Side-chain replacements in a minibinder against a DUF1684 protein

The target was a DUF1684 domain-containing protein from Bacteroidota, or possibly one domain of it: MKILQPLLLIAIMVTATSSYSQKTDYKKEIDTWHKKREEKLKAENGWLNLAGLYWLKEGKNTFGSSDKNQIQFPEGTIDDFAGYFERIGTTVKIVVNKEVLINLNGKPIDEAIVFHPDSIKPLALSHKDLRWTIIKREDRIGIRLRNLKSPLLESFHGVERFPVDANWKIEATLVKTDQPIEIPITNVLGQTTKEKSSGKLVFTVNNEKCSLDVLDEEDGFFILFGDETNGDQTYPAGRFLSASKPDKNGKVILDFNKATNPPCAFTAYATCPLPPIQNRLPVAIKAGEKVFGEH

The starting design was an 82-residue minibinder: LDAQVADLERRIKELYAEAAKPKGTAGALETLEILLGMVIQYWQHKDTTSLEDLERHARSIDRALKIVARRFKAMLAEQAAQ

The predicted pose of the binder on its target:
């Protein structure tokens, strides 16, 4: 009796301490993950330094900081007339005005092919603090411009979140299709691509049955979802979530505390996918990132 | 229909670029772009989508419409105060 009472009190204190430590460790895990997420947003290849998106017409497209160009780069960032981009089908050439210094992969150029369908890797162009590449979205070819001195990058103070809540770390079951299927994914430009899917994740929130179709990635799943918070507390179009491949029992963790804004919440210069219609949940997911900026 | 949708996309982008200067207008126009995308998504997939999913999609469209309306009411109120 006397020895059993002290051992029971010690066991109760150890159990209580362990539960508190797990809660604290989980919140720290999510906070650390979110800090890395915010650093990725601020990175040179992130979303906070985008400064322009310009779709190329067939033929010549003049560019520079003057509003007399077909493509106007931000004022004060480059010469008034810097040259032109020439699009012929799916090939883009840059021609640089004399006295303007533009680098391709770190080397000065006067003229170069900067996009070709056979390119394995986008060619990187730079001028002072400007960085740009050519992107292709279906039949549109354009310039995505970055400014390493972007005002948004300098004013960025993080992304507001719902409080971290372990109850939003939800175990789901993967319901596989017999064969991988293709899900149509429509972006904000109305363009649709077909993306591979192994099936859907099924789970329950507040006694409401839910499912989310997944997009297959090399090391897991990518999920585009909407819920009842969109347009109030969260981005109007929906949010992104990543998950690992299923465990041996077909289980997948959906940690909604790691739900993120699409890139379009941070920049007008991204082309973002919309959640497939079946991925709009009938519940409010009060976890993860809240809406950023004025939306 | 596809040509009409493409024309609307172009018109929205032009308004977005022109309106980027006024305070608060960029958010409203971005939400209108999202709304257009949702309507296109409905049109493209309605015949292969369950009624239950379409009803939830319609609620998302309704929320986007309310955001746009609220933003333009605020812009009107600001203009009236000038």
């Amino acid at each position: 009796m006397k020895i059993l009472q002290p051992l029971l009190l010690i066991a109760i204190m150890v159990t209580a301490t362990s539960s508190y430590s797990q809660k604290t460790d989980y919140k720290k895990e999510i906070d650390t993950w979110h800090k890395k997420r915010e650093e990725k947003l601020k990175a040179e290849n992130g979303w906070l330094n985008l400064a322009g998106l310009y779709w190329l017409k067939e033929g010549k497209n003049t560019f520079g900081s003057s509003d007399k160009n077909q493509i106007q780069f931000p004022e004060g960032t480059i010469d008034d007339f810097a040259g032109y981009f020439e699009r012929i089908g799916t090939t883009v050439k840059i021609v640089v005005n004399k006295e303007v210094l533009i680098n391709l992969n770190g080397k000065p150029i006067d003229e170069a092919i900067v996009f070709h369908p056979d390119s394995i890797k986008p060619l990187a162009l730079s001028h002072k603090d400007l960085r740009w590449t050519i992107i292709k979205r279906e039949d549109r070819i354009g310039i995505r411009l970055r400014n390493l001195k972007s005002p948004l990058l300098e004013s960025f103070h993080g992304v507001e979140r719902f409080p971290v809540d372990a109850n939003w770390k939800i175990e789901a079951t993967l319901v596989k299709t017999d064969q991988p299927i293709e899900i149509p994914i429509t972006n904000v430009l109305g363009q649709t691509t077909k993306e591979k899917s192994s099936g859907k994740l099924v789970f329950t929130v507040n006694n409401e049955k839910c499912s989310l179709d997944v997009l297959d990635e090399e090391d897991g799943f990518f999920i585009l979802f909407g819920d009842e918070t969109n347009g109030d507390q969260t981005y109007p179009a929906g949010r992104f979530l990543s998950a690992s491949k299923p465990d041996k029992n077909g289980k997948v963790i959906l940690d909604f505390n790691k739900a993120t804004n699409p890139p379009c919440a941070f920049t007008a210069y991204a082309t973002c996918p919309l959640p497939p219609i079946q991925n709009r949940l009938p519940v409010a997911i009060k976890a993860g990132e809240k809406v950023f900026g004025e939306h | 229909l596809d040509a009409q949708v493409a024309d609307l996309e172009r018109r929205i982008k032009e308004l977005y670029a022109e309106a980027a200067k006024p305070k608060g207008t960029a958010g409203a126009l971005e939400t209108l772009e999202i709304l257009l995308g949702m309507v296109i998504q409905y049109w493209q997939h309605k015949d292969t989508t369950s009624l239950e999913d379409l009803e939830r999609h319609a609620r998302s469209i309704d929320r986007a419409l309310k955001i746009v309306a609220r933003r333009f009411k605020a812009m009107l109120a600001e203009q009236a105060a000038q």

The site combined target strand residues, including Pro184, Thr186 and Thr192, with loops around Asp227 to Ala237 and Leu274 to Pro282, and the terminal His295. It mixed nonpolar surfaces with charged side chains and exposed backbone, and the binder met it mainly through helices 2 and 3. All structures and binding outcomes described here were computed, and none was measured in an assay. Each trial made one replacement in the baseline, the best design up to that point. Residues numbered above 82 belong to the target, and the rest to the binder.

The first trial was Q41E, in helix 2. The binder's Gln41 had packed against the target's Thr186, Leu274 and Ile277 and hydrogen-bonded to the backbone of Pro275. The binder bearing Q41E was predicted to engage the target far less tightly than the baseline, and the replacement was dropped. No reliable bound arrangement emerged, so Glu41 had no contacts to interpret. Glutamate has nearly the shape of glutamine, but it cannot donate a hydrogen bond to the Pro275 carbonyl, and it probably brought an unpaired charge into largely nonpolar surroundings.

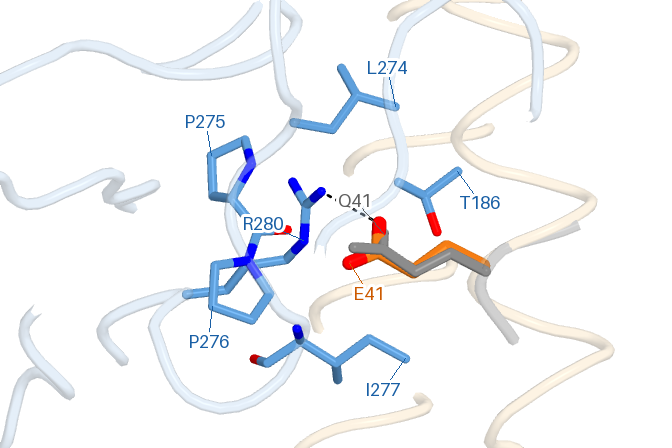
Q41E near Thr186, Leu274, Pro275 and Ile277, with the old side chain in gray, the new one in orange and target residues in blue. Dashes in these pictures mark polar contacts in a single prediction; only those that persist from model to model count as bonds in the text.

Next came G27R, in a binder loop where Gly27 had only grazed the target's Glu294. This was a roughly neutral change for predicted binding and was not kept. Arg27 hydrogen-bonded to the backbone of Phe292 and Glu294, while the Glu30 bond to His295 was lost, along with the packing of Glu33 on Val188 and Arg71 on Glu294. The gains and losses may have offset one another.

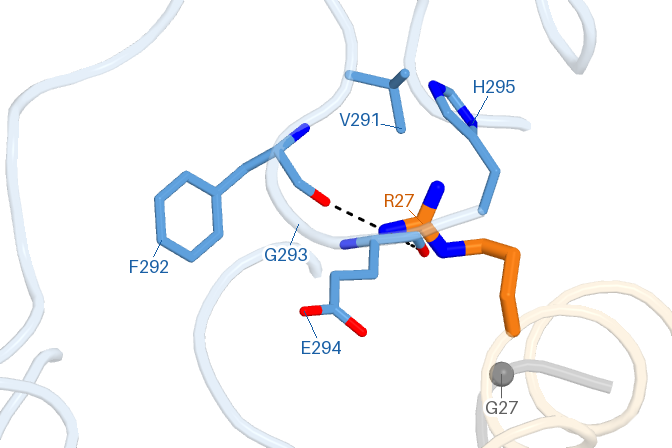
G27R with target residues Phe292, Glu294 and His295.

T48N altered the loop between helices 2 and 3, where Thr48 had made no lasting contact with the target. On this prediction, T48N left binding essentially no different, and the starting design remained the baseline. Asn48 also stayed clear of the target, which probably explained the indifference. Elsewhere, Ile34 gained packing on Pro236, and Arg71 lost its packing on Glu294 and His295.

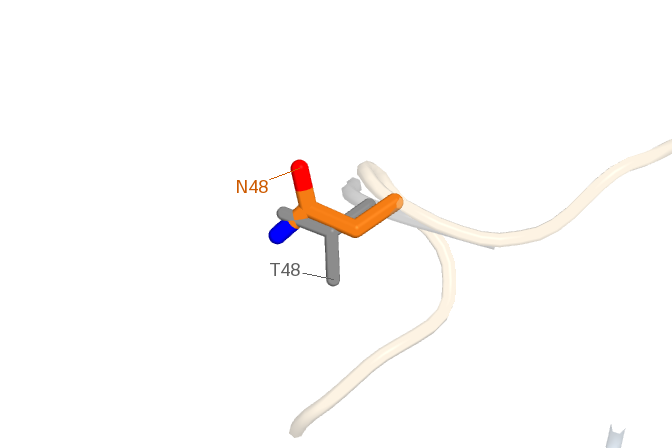
T48N, with no target residue near enough to be drawn.

E30P replaced a glutamate early in helix 2 that had hydrogen-bonded to the target's Tyr235 and His295 and packed against the latter. It made for a far better binder in the prediction and became the baseline. Pro30 only brushed His295. Ile67 shifted its packing from Pro236 to Asp232, while the Glu33 contact with Val188 and the Arg59 salt bridge to Glu228 disappeared. These contacts did not explain the gain. Proline is often accommodated in the first turn of a helix and may have stiffened it, or removing an acid near the target's Glu294 may have helped. The trial could not separate these possibilities.

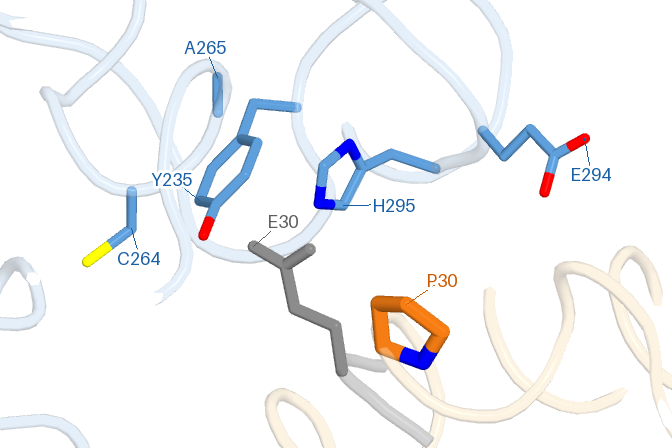
E30P with target residues Tyr235, Glu294 and His295.

In helix 3, A64Q lengthened an alanine that had scarcely reached the target's Gly231. Introduced into the Pro30 binder, it gave an improved predicted affinity and was carried forward, so the baseline now held both E30P and A64Q. Gln64 packed against Asn230, Gly231 and Pro236 and hydrogen-bonded to the Pro236 backbone, although Arg63 lost its salt bridge to Glu228. The longer side chain apparently filled space that alanine had left open, and its amide suited a loop with exposed backbone.

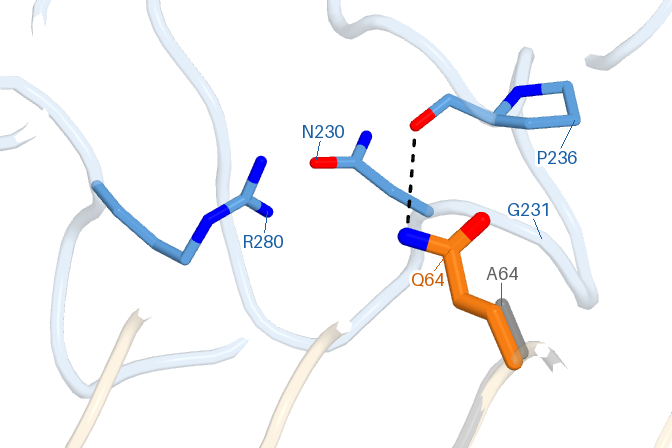
A64Q with target residues Asn230, Gly231 and Pro236.

About one helical turn along, I67Y replaced an isoleucine that lay in light contact with the target's Gly231 and Asp232. The I67Y form performed worse than the baseline in the prediction and was discarded. Tyr67 packed on both residues and Arg71 gained packing on His295, but Gln44 lost its hydrogen bond to the Gly190 backbone. The bulky ring may have nudged the binder out of position, so that closer contact here came at a cost across the interface.

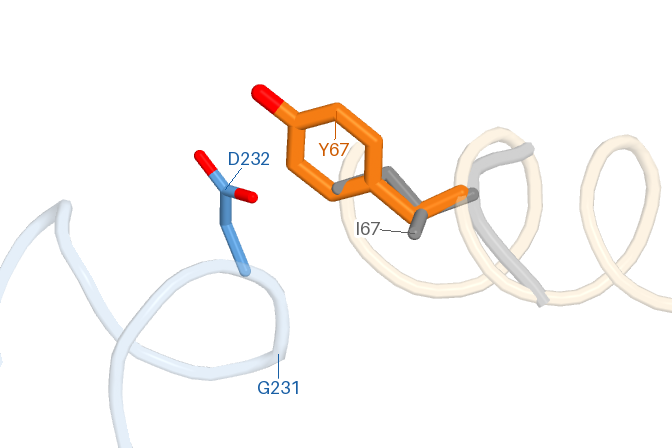
I67Y with target residues Gly231 and Asp232.

G27H returned to the loop glycine, which had no steady target contact in this baseline. The binder bearing G27H was predicted to engage the target about as tightly as before, and glycine was retained. His27 packed on Glu294. Arg63 gained a hydrogen bond to the Glu228 backbone, and Arg71 exchanged its backbone partner from His295 to Gly231. Both histidine and arginine had now reached the target's tail from position 27 without clear benefit, suggesting that contacts from this loop were worth little.

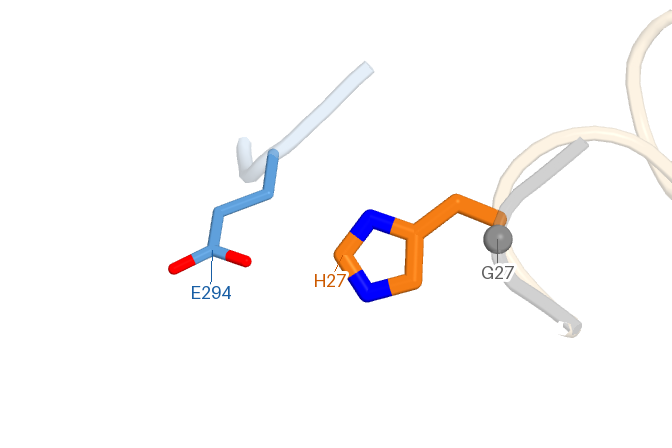
G27H with target residue Glu294.

S60D changed a helix 3 serine that had packed against and hydrogen-bonded to the target's Arg280. The replacement proved about neutral for computed binding and was not adopted. Asp60 kept the packing and formed a salt bridge with Arg280. Arg63 gained contacts with Glu228 and Arg71 with Gly231, while Leu54 lost touch with Ile277. The new ion pair may have only repaid the cost of stripping water from a carboxylate and placing it near the target's Asp227.

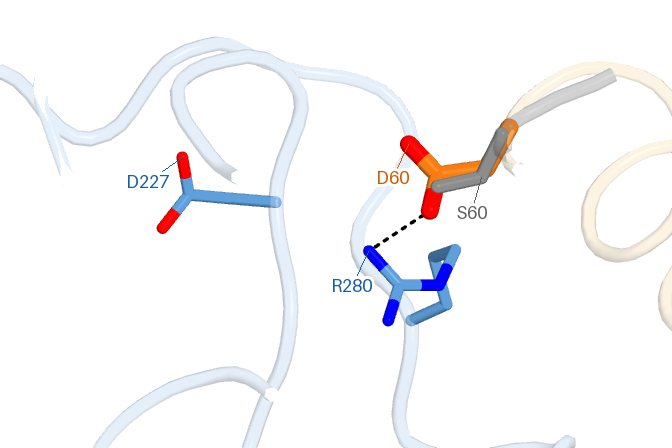
S60D with target residues Asp227 and Arg280.

Q44K addressed the strand side of the site, where Gln44 of helix 2 had hydrogen-bonded to the target's Thr186 and Thr192 and to the Gly190 backbone. On this prediction, Q44K made no appreciable difference to binding, and glutamine stayed. Lys44 preserved the bonds to Gly190 and Thr192 but not to Thr186, and Arg63 gained packing on Glu228. Another long hydrogen-bond donor could apparently do most of the glutamine's work.

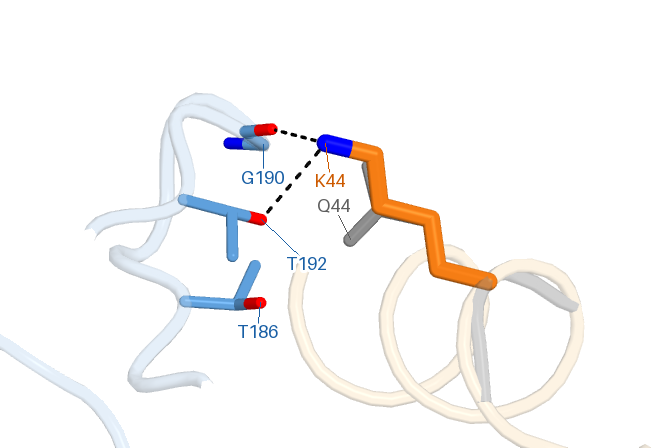
Q44K with target residues Thr186, Gly190 and Thr192.

The neighboring replacement, W43F, reduced the size of a tryptophan that had made no persistent target contact. It made for a practically unchanged binder in the prediction and was set aside. Phe43 did not engage the target either, and contacts elsewhere held, so the choice between these rings seemed to matter little to the interface.

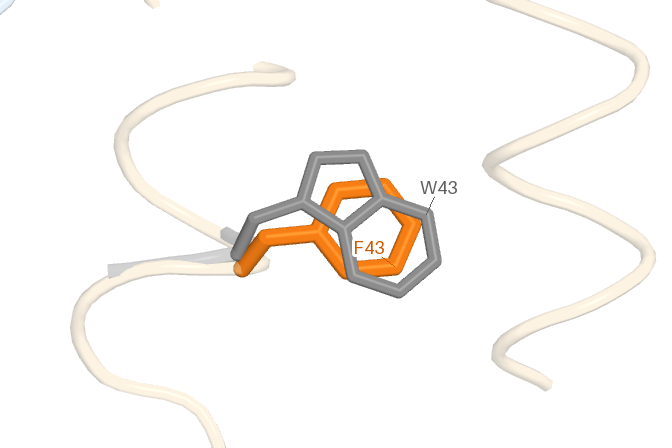
W43F, with no target residue within drawing range.

E33W put a large aromatic residue in helix 2, where Glu33 had just skimmed the target's Val188. Predicted affinity was roughly conserved, and the baseline stood. Trp33 packed on Val188 and Leu189, and Arg63 gained packing on Glu228. An indole ring suits such nonpolar partners, and the contacts did not reveal why it brought no clear gain.

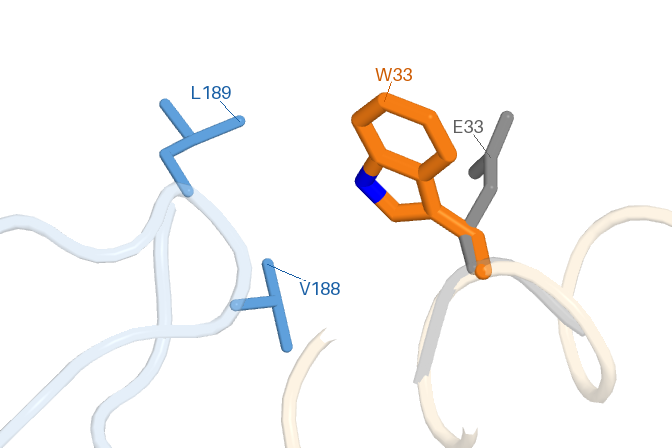
E33W with target residues Val188 and Leu189.

S60Q revisited the serine that had bonded to and packed on the target's Arg280. The S60Q form performed on a par with the baseline in the prediction and was not retained. Gln60 hydrogen-bonded to the Asn230 backbone instead, while Met38 came to pack on Arg280. Serine, aspartate and glutamine had each found a polar partner, which suggested that several arrangements served about equally well here.

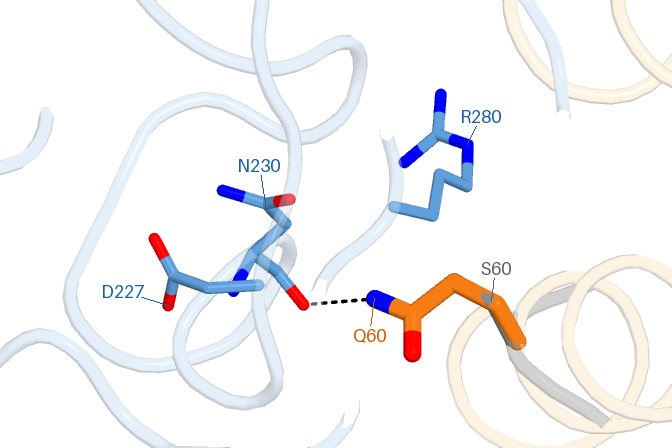
S60Q with target residues Asp227, Asn230 and Arg280.

T49L changed a threonine, in the loop between helices 2 and 3, that had rested against the target's Ile277. The binder bearing T49L was expected to hold the target about as tightly as the baseline, so threonine was kept. Leu49 packed on both Ile277 and Gln278. Threonine may already have supplied most of the useful nonpolar contact.

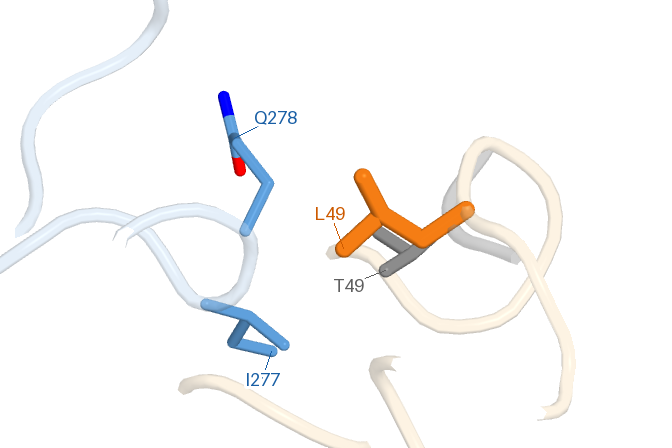
T49L with target residues Ile277 and Gln278.

R63Y replaced a helix 3 arginine that had hydrogen-bonded to the backbone of the target's Asn230. It was a near-neutral change for modelled binding and was not carried forward. Tyr63 made only glancing contact with Glu228, Asn230 and Asp232. The arginine's contacts had varied from trial to trial, consistent with a mobile side chain that contributed little despite its acidic neighbors.

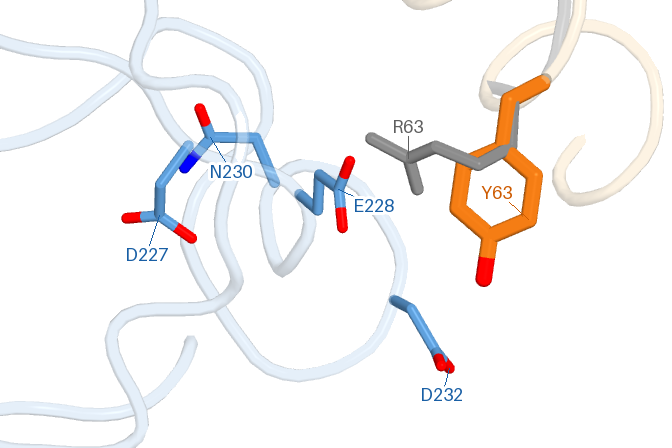
R63Y with target residues Glu228, Asn230 and Asp232.

R56W replaced another helix 3 arginine, which had hydrogen-bonded to the backbone of the target's Arg280 and packed on Arg280 and Pro282. On this prediction, R56W made binding far weaker, and it was rejected. Trp56 kept only the packing on Arg280. Ile67 gained packing on Gly231, but Gln44 lost its bonds to Thr186 and Gly190, and His45 lost its bond to Thr186. The rigid ring probably could not reproduce the arginine's reach to the backbone, and the losses in helix 2 suggested that the whole binder had shifted.

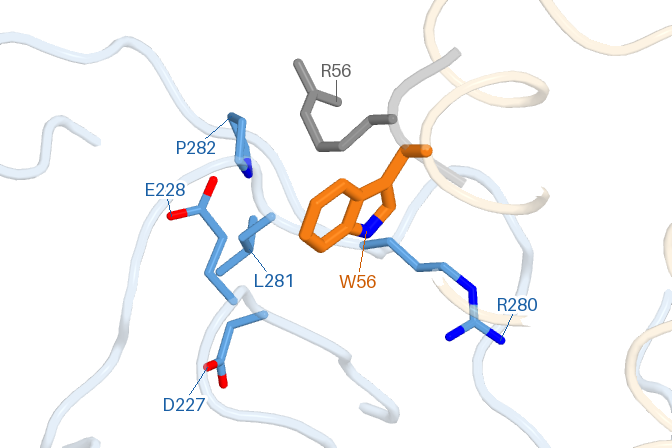
R56W with target residues Arg280, Leu281 and Pro282.

I34L exchanged isomers in helix 2, where Ile34 had packed against the target's Tyr235, Pro236 and Ala237. It made for an essentially unchanged binder in the prediction, and isoleucine stayed. Leu34 covered the same residues, while Arg63 gained packing and a backbone hydrogen bond at Glu228. This nonpolar patch apparently accepted either branching pattern.

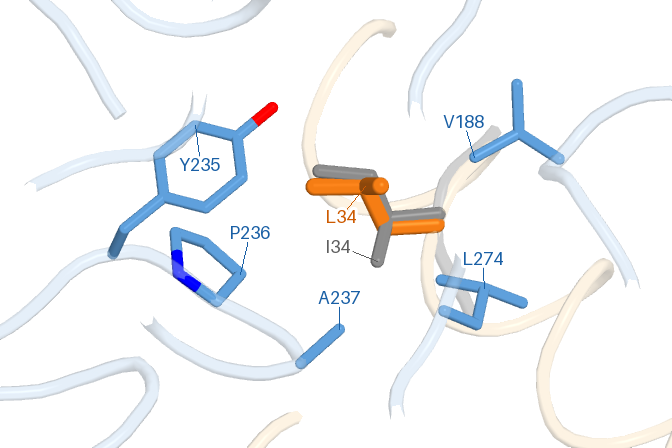
I34L with target residues Tyr235, Pro236 and Ala237.

The best design overall carried E30P and A64Q. It was predicted to bind far better than the starting design, with a confidently modelled interface.

Its sequence was: LDAQVADLERRIKELYAEAAKPKGTAGALPTLEILLGMVIQYWQHKDTTSLEDLERHARSIDRQLKIVARRFKAMLAEQAAQ

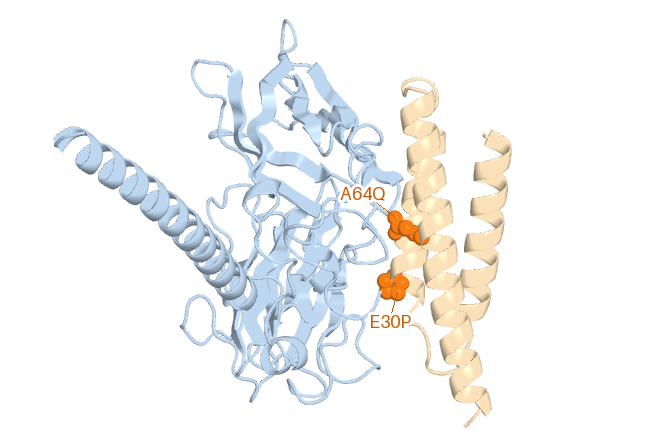
The final complex, with the target in pale blue, the binder in pale orange and the side chains that differ from the start as orange spheres.

The predictions favored a binder that met the exposed backbone of the target's loops with well-fitted hydrogen-bond donors. Position 41 called for a neutral amide that could bond to Pro275 while packing among Thr186, Leu274 and Ile277. Position 56 was best served by arginine, lying along Arg280 and Pro282, and position 64 by glutamine reaching Pro236. At position 30, proline was strongly preferred to glutamate, for reasons that remained uncertain. Supporting contacts came from a long polar donor at 44, facing Gly190 and Thr192, an aliphatic residue at 34, against Tyr235 to Ala237, and a polar residue at 60.

The predictions argued against an acid at 41, tryptophan at 56 and, less strongly, tyrosine at 67. They were indifferent to the replacements tried at 27, 33, 43, 48, 49 and 63. An added contact or salt bridge was not in itself enough to improve predicted binding to this target.